A nanobody against Ycf54, one round at a time

A tryptophan stands on a strand of Ycf54 from the PX clade, between a phenylalanine and a pair of leucines. With neighbouring helices and loops, this greasy stretch forms the site addressed here by a 125-residue nanobody. All structures and binding outcomes that follow come from computation rather than measurement.

Target: MIIKKSKLSNDEKFVAKYYFVAASNKFLLLSEPLEEILRERVQHYKRIKKPIDFWLLRSPAFLQSEQMKEFKDSLANDCCAIVSTQQSFIVWLKLRLNHVAKGEFFAPTLDIPKPLSFDAKS

Starting nanobody: QVQLVESGGGLVQAGGSLRLSCAASGRGSSLYTMGWFRQAPGKEREFVAAILLDGITTYYADSVKGRFTISRDNAKNTVYLQMNSLKPEDTAVYYCAASPFFGPELRGPEDYHYWGQGTQVTVSS

Predicted structure:
């Protein structure tokens, strides 16, 4: 549930729920079905003039959090994730993609201060 | 693979304007995050601006906010950097860059996988 919508400044924060699928960089980046899915969704969003609410993150920082500790133990070392605030999209992705793990988290929190941040390449 | 070709650099007096262009080609390039970086002599390459695949979501370095505008033309697969109110401190080689990833944290050069050759912008006082 999205908690509240107030006028934002750089210092104001909403805590929201984010949904994701994660898999190895190799699998997700080379997945022909994912590429087509993302292309079609971007084209649809452009047609209806909707701001992007899904992201493709390299080595997402949230996976290193305490919220994700047990989840991370089940993942490969070299991961990326599709993240969205739209649960239905992520549920749909899980049904369509093999070898992905699905999860969710709340952010911003002390544990996950930046929900969409990347790790530096390592 | 993606290829990036910049154009539009040159010499301009302080207070003037320039528009840089970056033509992108290659499979999947329309999905890529596109960015501009710049590098002055003796300094590290620094982030200037980025635009996401939606052509709407943009990010700017604080030093250029209000003066520079990044935009994207889907039909031409081209990204633009409109630079207004130019200052001598803006003098640099400007590079176009692309990444298959997209999110608000793509500000480091290491986040971008493809690079153009660069175009020189010189702002005289």
């Amino acid at each position: 549930m999205i908690i509240k919508k107030s006028k934002l400044s750089n210092d104001e924060k909403f805590v929201a729920k984010y949904y994701f699928v994660a898999a190895s960089n190799k699998f997700l980046l080379l997945s022909e079905p994912l590429e087509e899915i993302l292309r079609e969704r971007v084209q649809h969003y452009k047609r209806i003039k909707k701001p992007i609410d899904f992201w493709l993150l390299r080595s997402p920082a949230f996976l290193q959090s305490e919220q994700m500790k047990e989840f991370k133990d089940s993942l490969a070392n070299d991961c990326c994730a599709i993240v969205s605030t739209q649960q239905s999209f992520i549920v749909w992705l899980k049904l369509r993609l093999n070898h992905v793990a699905k999860g969710e988290f709340f952010a911003p929190t002390l544990d996950i201060p930046k929900p969409l941040s990347f790790d530096a390449k390592s | 693979q993606v290829q990036l070709v910049e154009s539009g650099g040159g010499l301009v007096q302080a207070g003037g304007s320039l528009r840089l262009s970056c033509a992108a080609s290659g499979r999947g390039s329309s999905l890529y995050t596109m960015g501009w970086f710049r590098q002055a002599p003796g300094k590290e390459r620094e982030f200037v601006a980025a635009i996401l695949l939606d052509g709407i979501t943009t990010y700017y370095a604080d030093s250029v906010k209000g003066r520079f505008t990044i935009s994207r033309d889907n039909a031409k697969n081209t990204v633009y950097l409109q630079m207004n109110s130019l200052k001598p401190e803006d003098t640099a080689v400007y590079y176009c860059a692309a990444s298959p990833f997209f999110g608000p944290e793509l500000r480091g050069p290491e986040d971008y996988h493809y690079w153009g050759q660069g175009t020189q912008v010189t702002v005289s006082s």

Numbering runs sequentially along each chain, without an antibody scheme. The tryptophan is target W55, and the binder's CDR3 lies along its strand and reaches the loop at target L116 to F118. CDR1 and CDR2 approach the helix bearing target R39 and V42. Each round makes substitutions in the baseline, the best binder so far, and is judged against it.

Round 1. Once F to W at position 101 and L to G at position 106 are introduced, the predicted interaction weakens greatly. In CDR3, F101 nestles among target L29, L56, L57, R58, C80 and F118, while L106 leans on target F118. The variant has no reliable placement, so its contacts are unknown. Tryptophan may crowd the pocket, or glycine may leave F118 uncovered. The baseline stands.

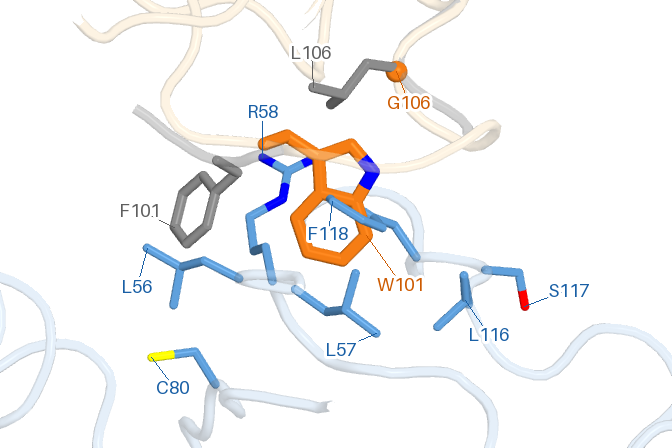
F101W and L106G overlaid on the baseline pose near target L56, R58, C80 and F118, with old side chains gray, new ones orange and target residues blue. The close-ups each come from a single predicted structure, whose polar contacts are dashed; the description keeps to bonds found in a majority of the models.

Round 2. P to E at position 109 with D to L at position 111 sharply weakens predicted binding. Binder P109 has no lasting contact, but D111 forms a salt bridge with target R58, which leucine cannot make. Losing proline may also loosen CDR3. The variant cannot be positioned with confidence, and neither substitution is kept.

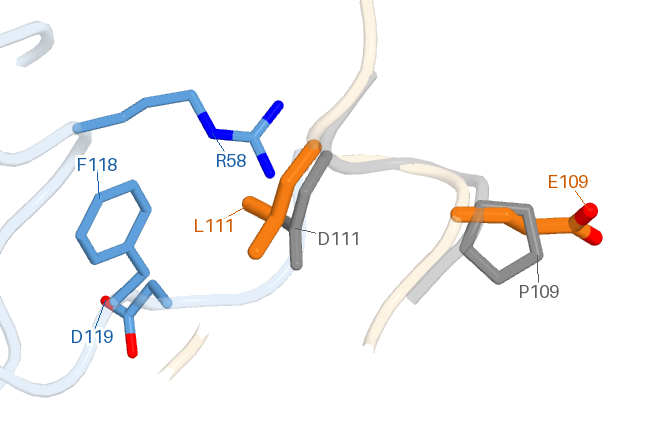
D111L and P109E overlaid on the baseline pose near target R58, F118 and D119.

Round 3. L to S at position 106, set against the baseline, is predicted to be far worse. No dependable pose emerges. This single substitution trades the leucine resting on target F118 for a small polar group, which suggests that the aromatic ring needs a nonpolar partner. L106 stays.

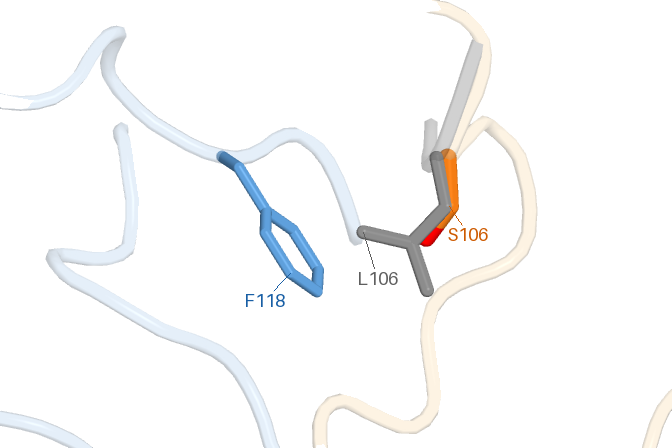
L106S overlaid on the baseline pose beside target F118.

Round 4. If L to T at position 53 and G to D at position 103 are introduced, binding is expected to weaken severely. L53 in CDR2 meets target V42, and G103 in CDR3 grazes target W55, L57 and F118. Threonine offers less hydrocarbon, while aspartate brings charge into close, greasy quarters. Either could explain why the variant finds no settled position. Both are dropped.

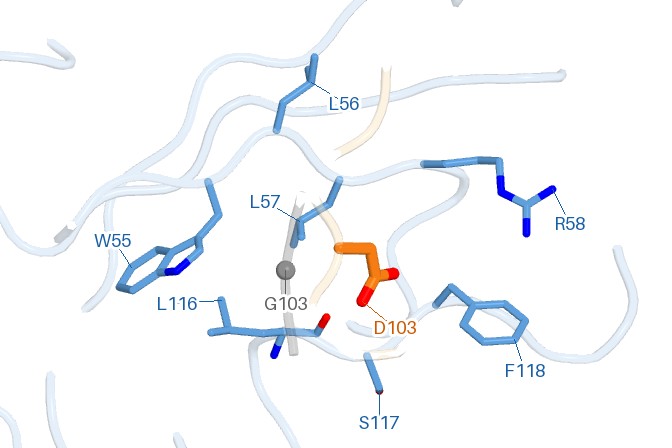
G103D near target W55, L57 and F118.

Round 5. With L to F at position 31 and L to S at position 53, the binder likely ranks far below the baseline. L31 in CDR1 lies against target R39, and the variant's placement is uncertain. As in round 4, a smaller polar residue replaces the partner of target V42, which casts suspicion on position 53 without isolating it. The baseline is retained.

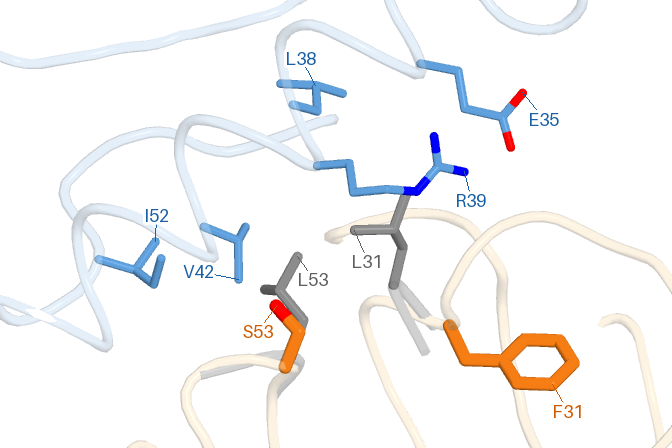
L31F and L53S overlaid on the baseline pose near target E35, R39 and V42.

Round 6. After P to A at position 104, predicted binding deteriorates markedly. The binder's proline touches target L116, and its ring also restricts the CDR3 backbone. Alanine supplies less surface and more freedom, and either might account for the lack of a trustworthy pose. P104 remains.

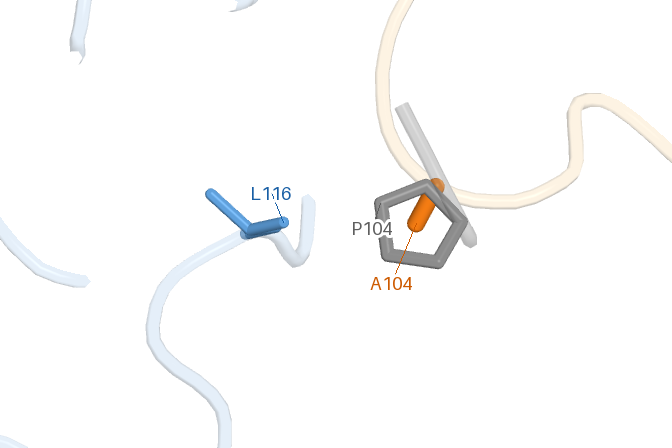
P104A beside target L116.

Round 7. Once F to K at position 101 and E to T at position 105 are made, the modelled interaction becomes much weaker, with no clear docking position. Lysine would carry positive charge into the leucine-lined pocket of F101, close to target R58. Threonine shortens the side chain that meets target S117. The first seems the likelier cause, but the pair is tested and discarded together.

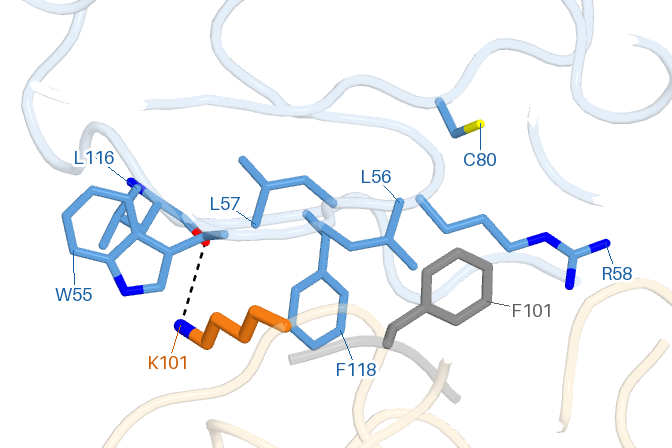
F101K near target L56, L57, R58 and C80.

Round 8. F to Y at position 102 with E to D at position 105 weakens predicted binding, though less drastically. Binder F102 lies against target F54, W55 and L56, and shares a backbone hydrogen bond with L56. Tyrosine's hydroxyl may sit poorly there, or aspartate may fall short of target S117. The variant's pose is too uncertain to decide, and it is set aside.

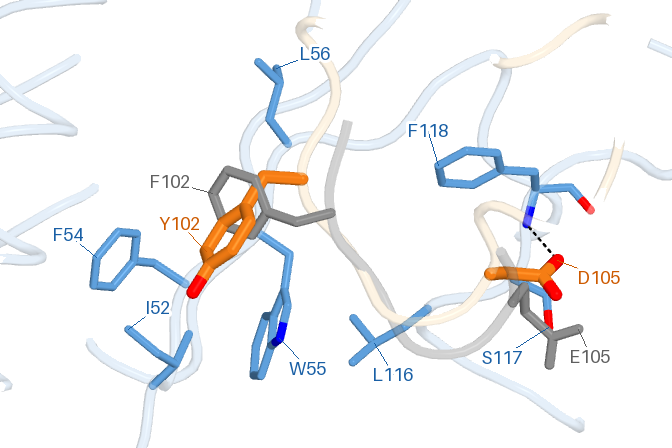
F102Y and E105D near target F54, W55, L56 and S117.

Round 9. G to F at position 103 with D to G at position 111 comes out far worse than the baseline in prediction. A large ring replaces the glycine that skims target W55, L57 and F118, and the salt bridge to target R58 loses its acid. Crowding and lost charge pairing are both plausible, since no credible complex is obtained. Neither change survives.

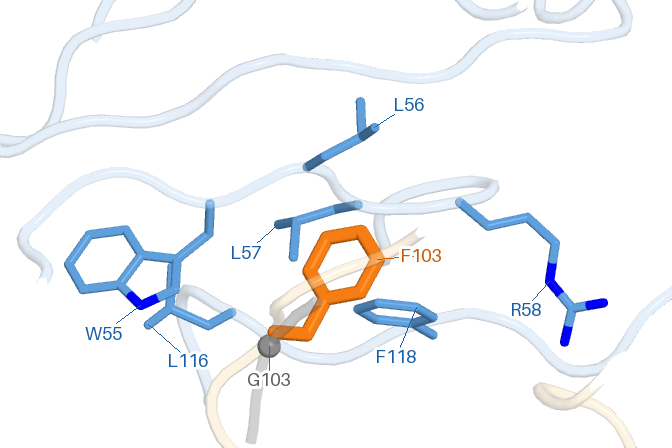
G103F overlaid on the baseline pose near target W55, L57 and F118.

Round 10. If F to Y at position 102 and G to R at position 103 are introduced, binding is predicted to fall steeply, again without a firm pose. The tyrosine also features in the milder loss of round 8, so the long, charged arginine may add a penalty beside target W55 and L57. The baseline holds.

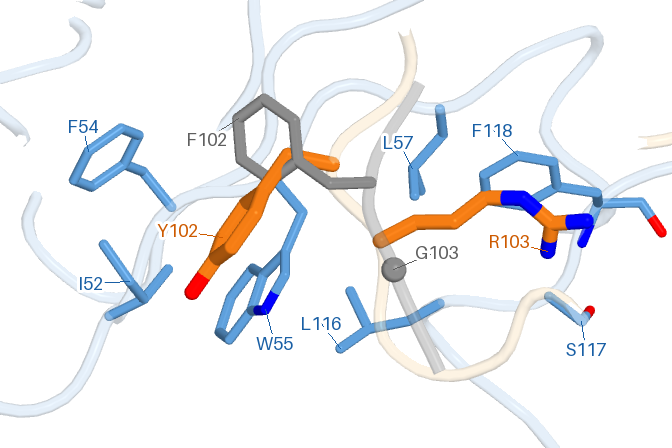
F102Y and G103R overlaid on the baseline pose near target F54, W55 and L57.

Round 11. With L to R at position 53, the binder is expected to rank well below the baseline, and its placement is unresolved. Arginine is long but charged, a poor match for target V42, and target R39 nearby may repel it. Together with rounds 4 and 5, this suggests that the position needs nonpolar surface. Arginine is rejected.

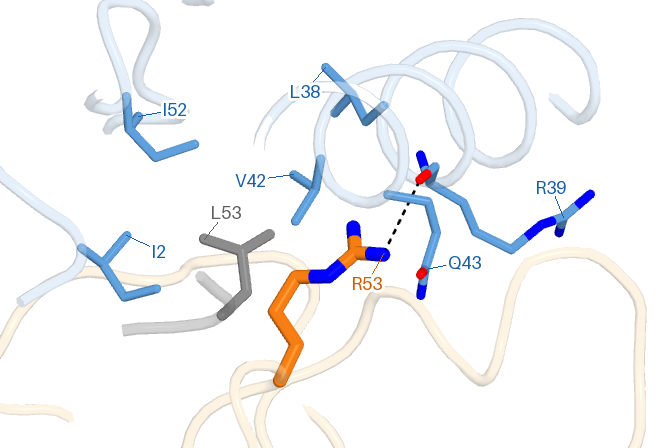
L53R near target L38, R39 and V42.

Round 12. After L to F at position 106, computed binding deteriorates greatly. Phenylalanine might seem a natural partner for target F118, yet no convincing pose results. Since serine also fares badly, the position appears to require leucine's size and shape as well as its greasiness. Leucine is kept.

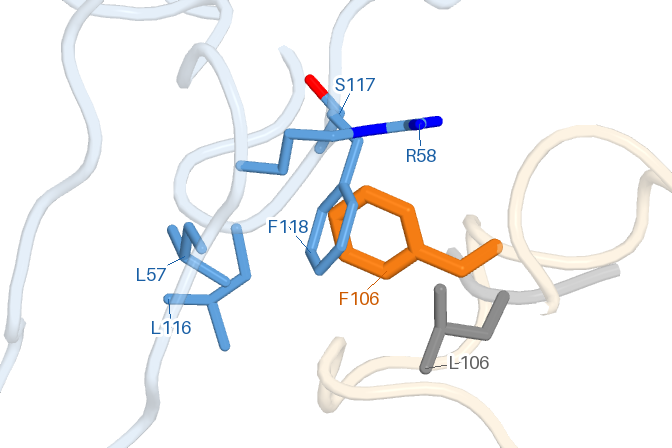
L106F overlaid on the baseline pose near target L57, R58 and F118.

Round 13. Once F to E at position 101 and E to Y at position 105 are introduced, the predicted interaction is far weaker and its geometry indeterminate. Glutamate could in principle pair with target R58, but burying it among target L29, L56 and L57 is probably costly. The bulkier tyrosine near target S117 may contribute too. Both are abandoned.

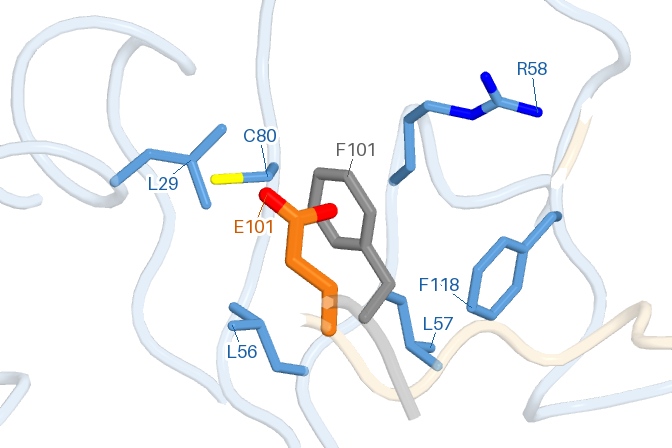
F101E overlaid on the baseline pose near target L29, L56, L57 and R58.

Round 14. F to K at position 101 with E to D at position 110 heavily weakens predicted binding, leaving no assured pose. Binder E110 hydrogen-bonds to target R58 through its backbone, which aspartate retains. The loss of the F101 ring is therefore the stronger suspect, as in round 7. The baseline is unchanged.

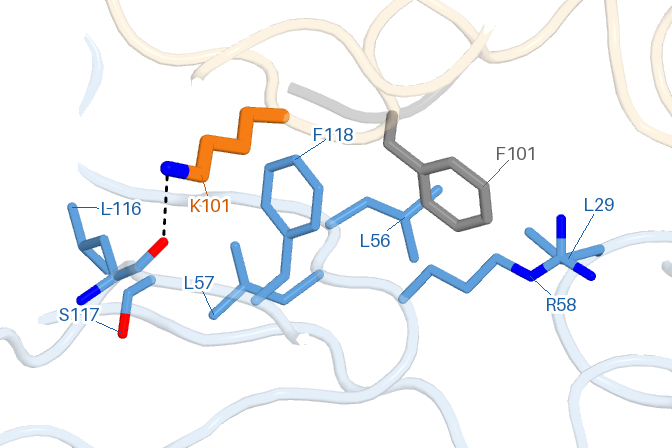
F101K near target L29, L56, L57 and R58.

Round 15. S to L at position 30 with L to Y at position 31 is predicted to be better than the baseline. Position 30 has no persistent contact before or after. Where L31 meets target R39, Y31 lies against target E35 on the same helix, perhaps because its longer, flat side chain reaches further. Elsewhere, binder D111 gains contact with target F118, while F101 loses it, and the E110 hydrogen bond to target R58 disappears. The credit cannot be divided, and both substitutions enter the baseline.

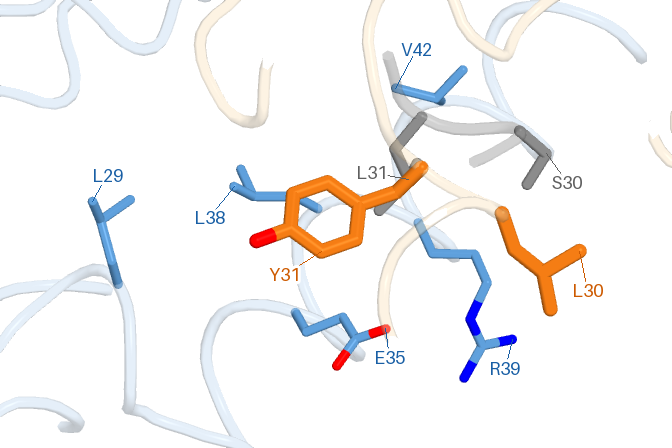
L31Y and S30L near target E35, L38 and R39.

Round 16. If L to F at position 52 is introduced, binding is expected to improve. The CDR2 leucine only brushes target I52, whereas phenylalanine settles against both target V42 and I52. The larger ring probably fills space between these two nonpolar side chains. This gain belongs to one substitution, and F52 is carried forward.

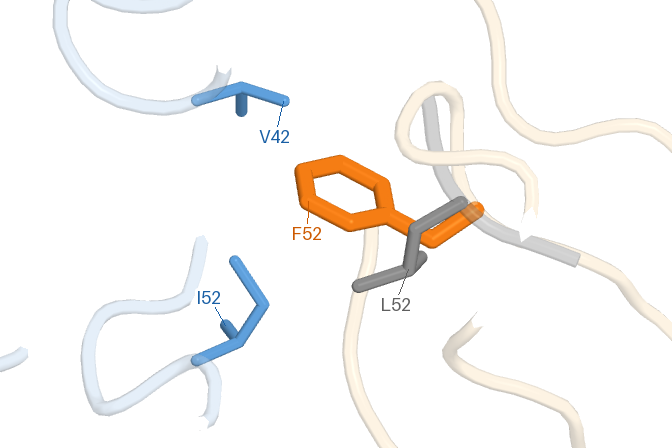
L52F beside target V42 and I52.

Round 17. With D to G at position 54 and G to P at position 103, the binder likely ranks far below the baseline. Binder D54 now only skirts target V42, K46 and I52, and G103 just reaches target W55. Such light contacts do not explain the loss of a reliable pose. Backbone shape may, since proline cannot adopt many conformations open to glycine. Neither is retained.

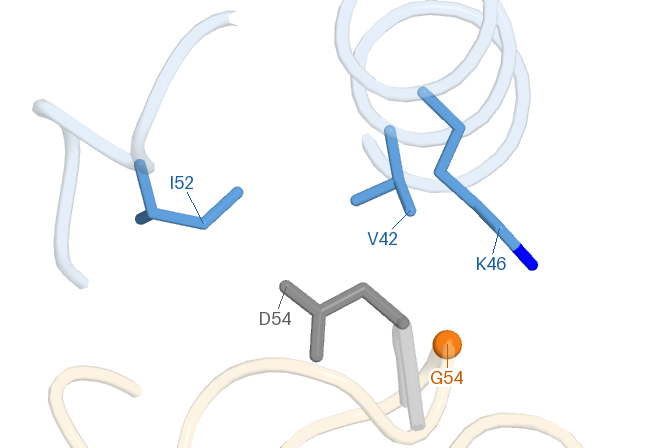
D54G overlaid on the baseline pose near target V42, K46 and I52.

Round 18. After Y to F at position 31 and L to F at position 53, predicted binding improves. Y31 no longer shows a steady contact in this baseline, and F31 shows none either. L53 meets only target V42, but F53 spreads across target L38, R39 and V42. Binder F52 exchanges target V42 for W55, D54 closes on target V42 and I52, and P100 leaves target L29. Broader coverage of the helix by F53 is the probable benefit, though it is not isolated. Both substitutions are kept.

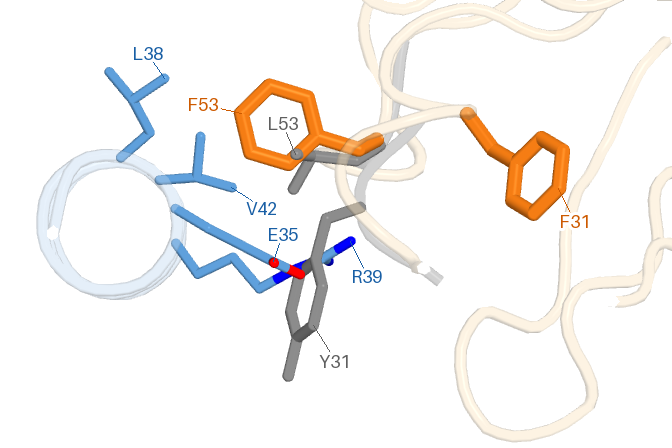
L53F and Y31F near target E35, L38, R39 and V42.

The best design overall is that of round 18, with L30, F31, F52 and F53 replacing the starting residues. It is predicted to bind far better than the start, with a confidently modelled interface.

Final nanobody: QVQLVESGGGLVQAGGSLRLSCAASGRGSLFYTMGWFRQAPGKEREFVAAIFFDGITTYYADSVKGRFTISRDNAKNTVYLQMNSLKPEDTAVYYCAASPFFGPELRGPEDYHYWGQGTQVTVSS

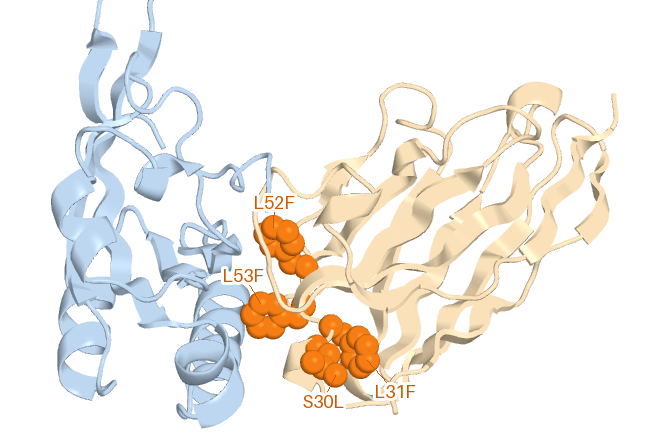
The whole final complex, with the target pale blue, the binder pale orange and side chains that differ from the start as orange spheres.

For this target, the predictions favor a CDR3 that follows the W55 strand closely. Binder F101 occupies the pocket of target L29, L56, L57, R58 and C80, while F102 covers target L38 and F54 to L56 and makes the backbone hydrogen bond. They also favor glycine at 103, proline at 104 against target W55 and L116, and leucine at 106 against target F118. E105 and D111 are best preserved beside the same target loop. Of these preferences, only those at 104 and 106 rest on single substitutions.

In CDR2, the predictions favor aromatic bulk: F52 against target I52 and W55, and F53 across target L38, R39 and V42, with D54 and I56 alongside. CDR1 meets the helix through backbone hydrogen bonds from G28 and S29 and through the Y32 ring, so the role of L30 and F31 may be indirect. The substitutions to avoid, on these predictions, are charged or larger residues at 101, any side chain at 103, small polar or charged residues at 53, and a smaller or bulkier replacement for L106.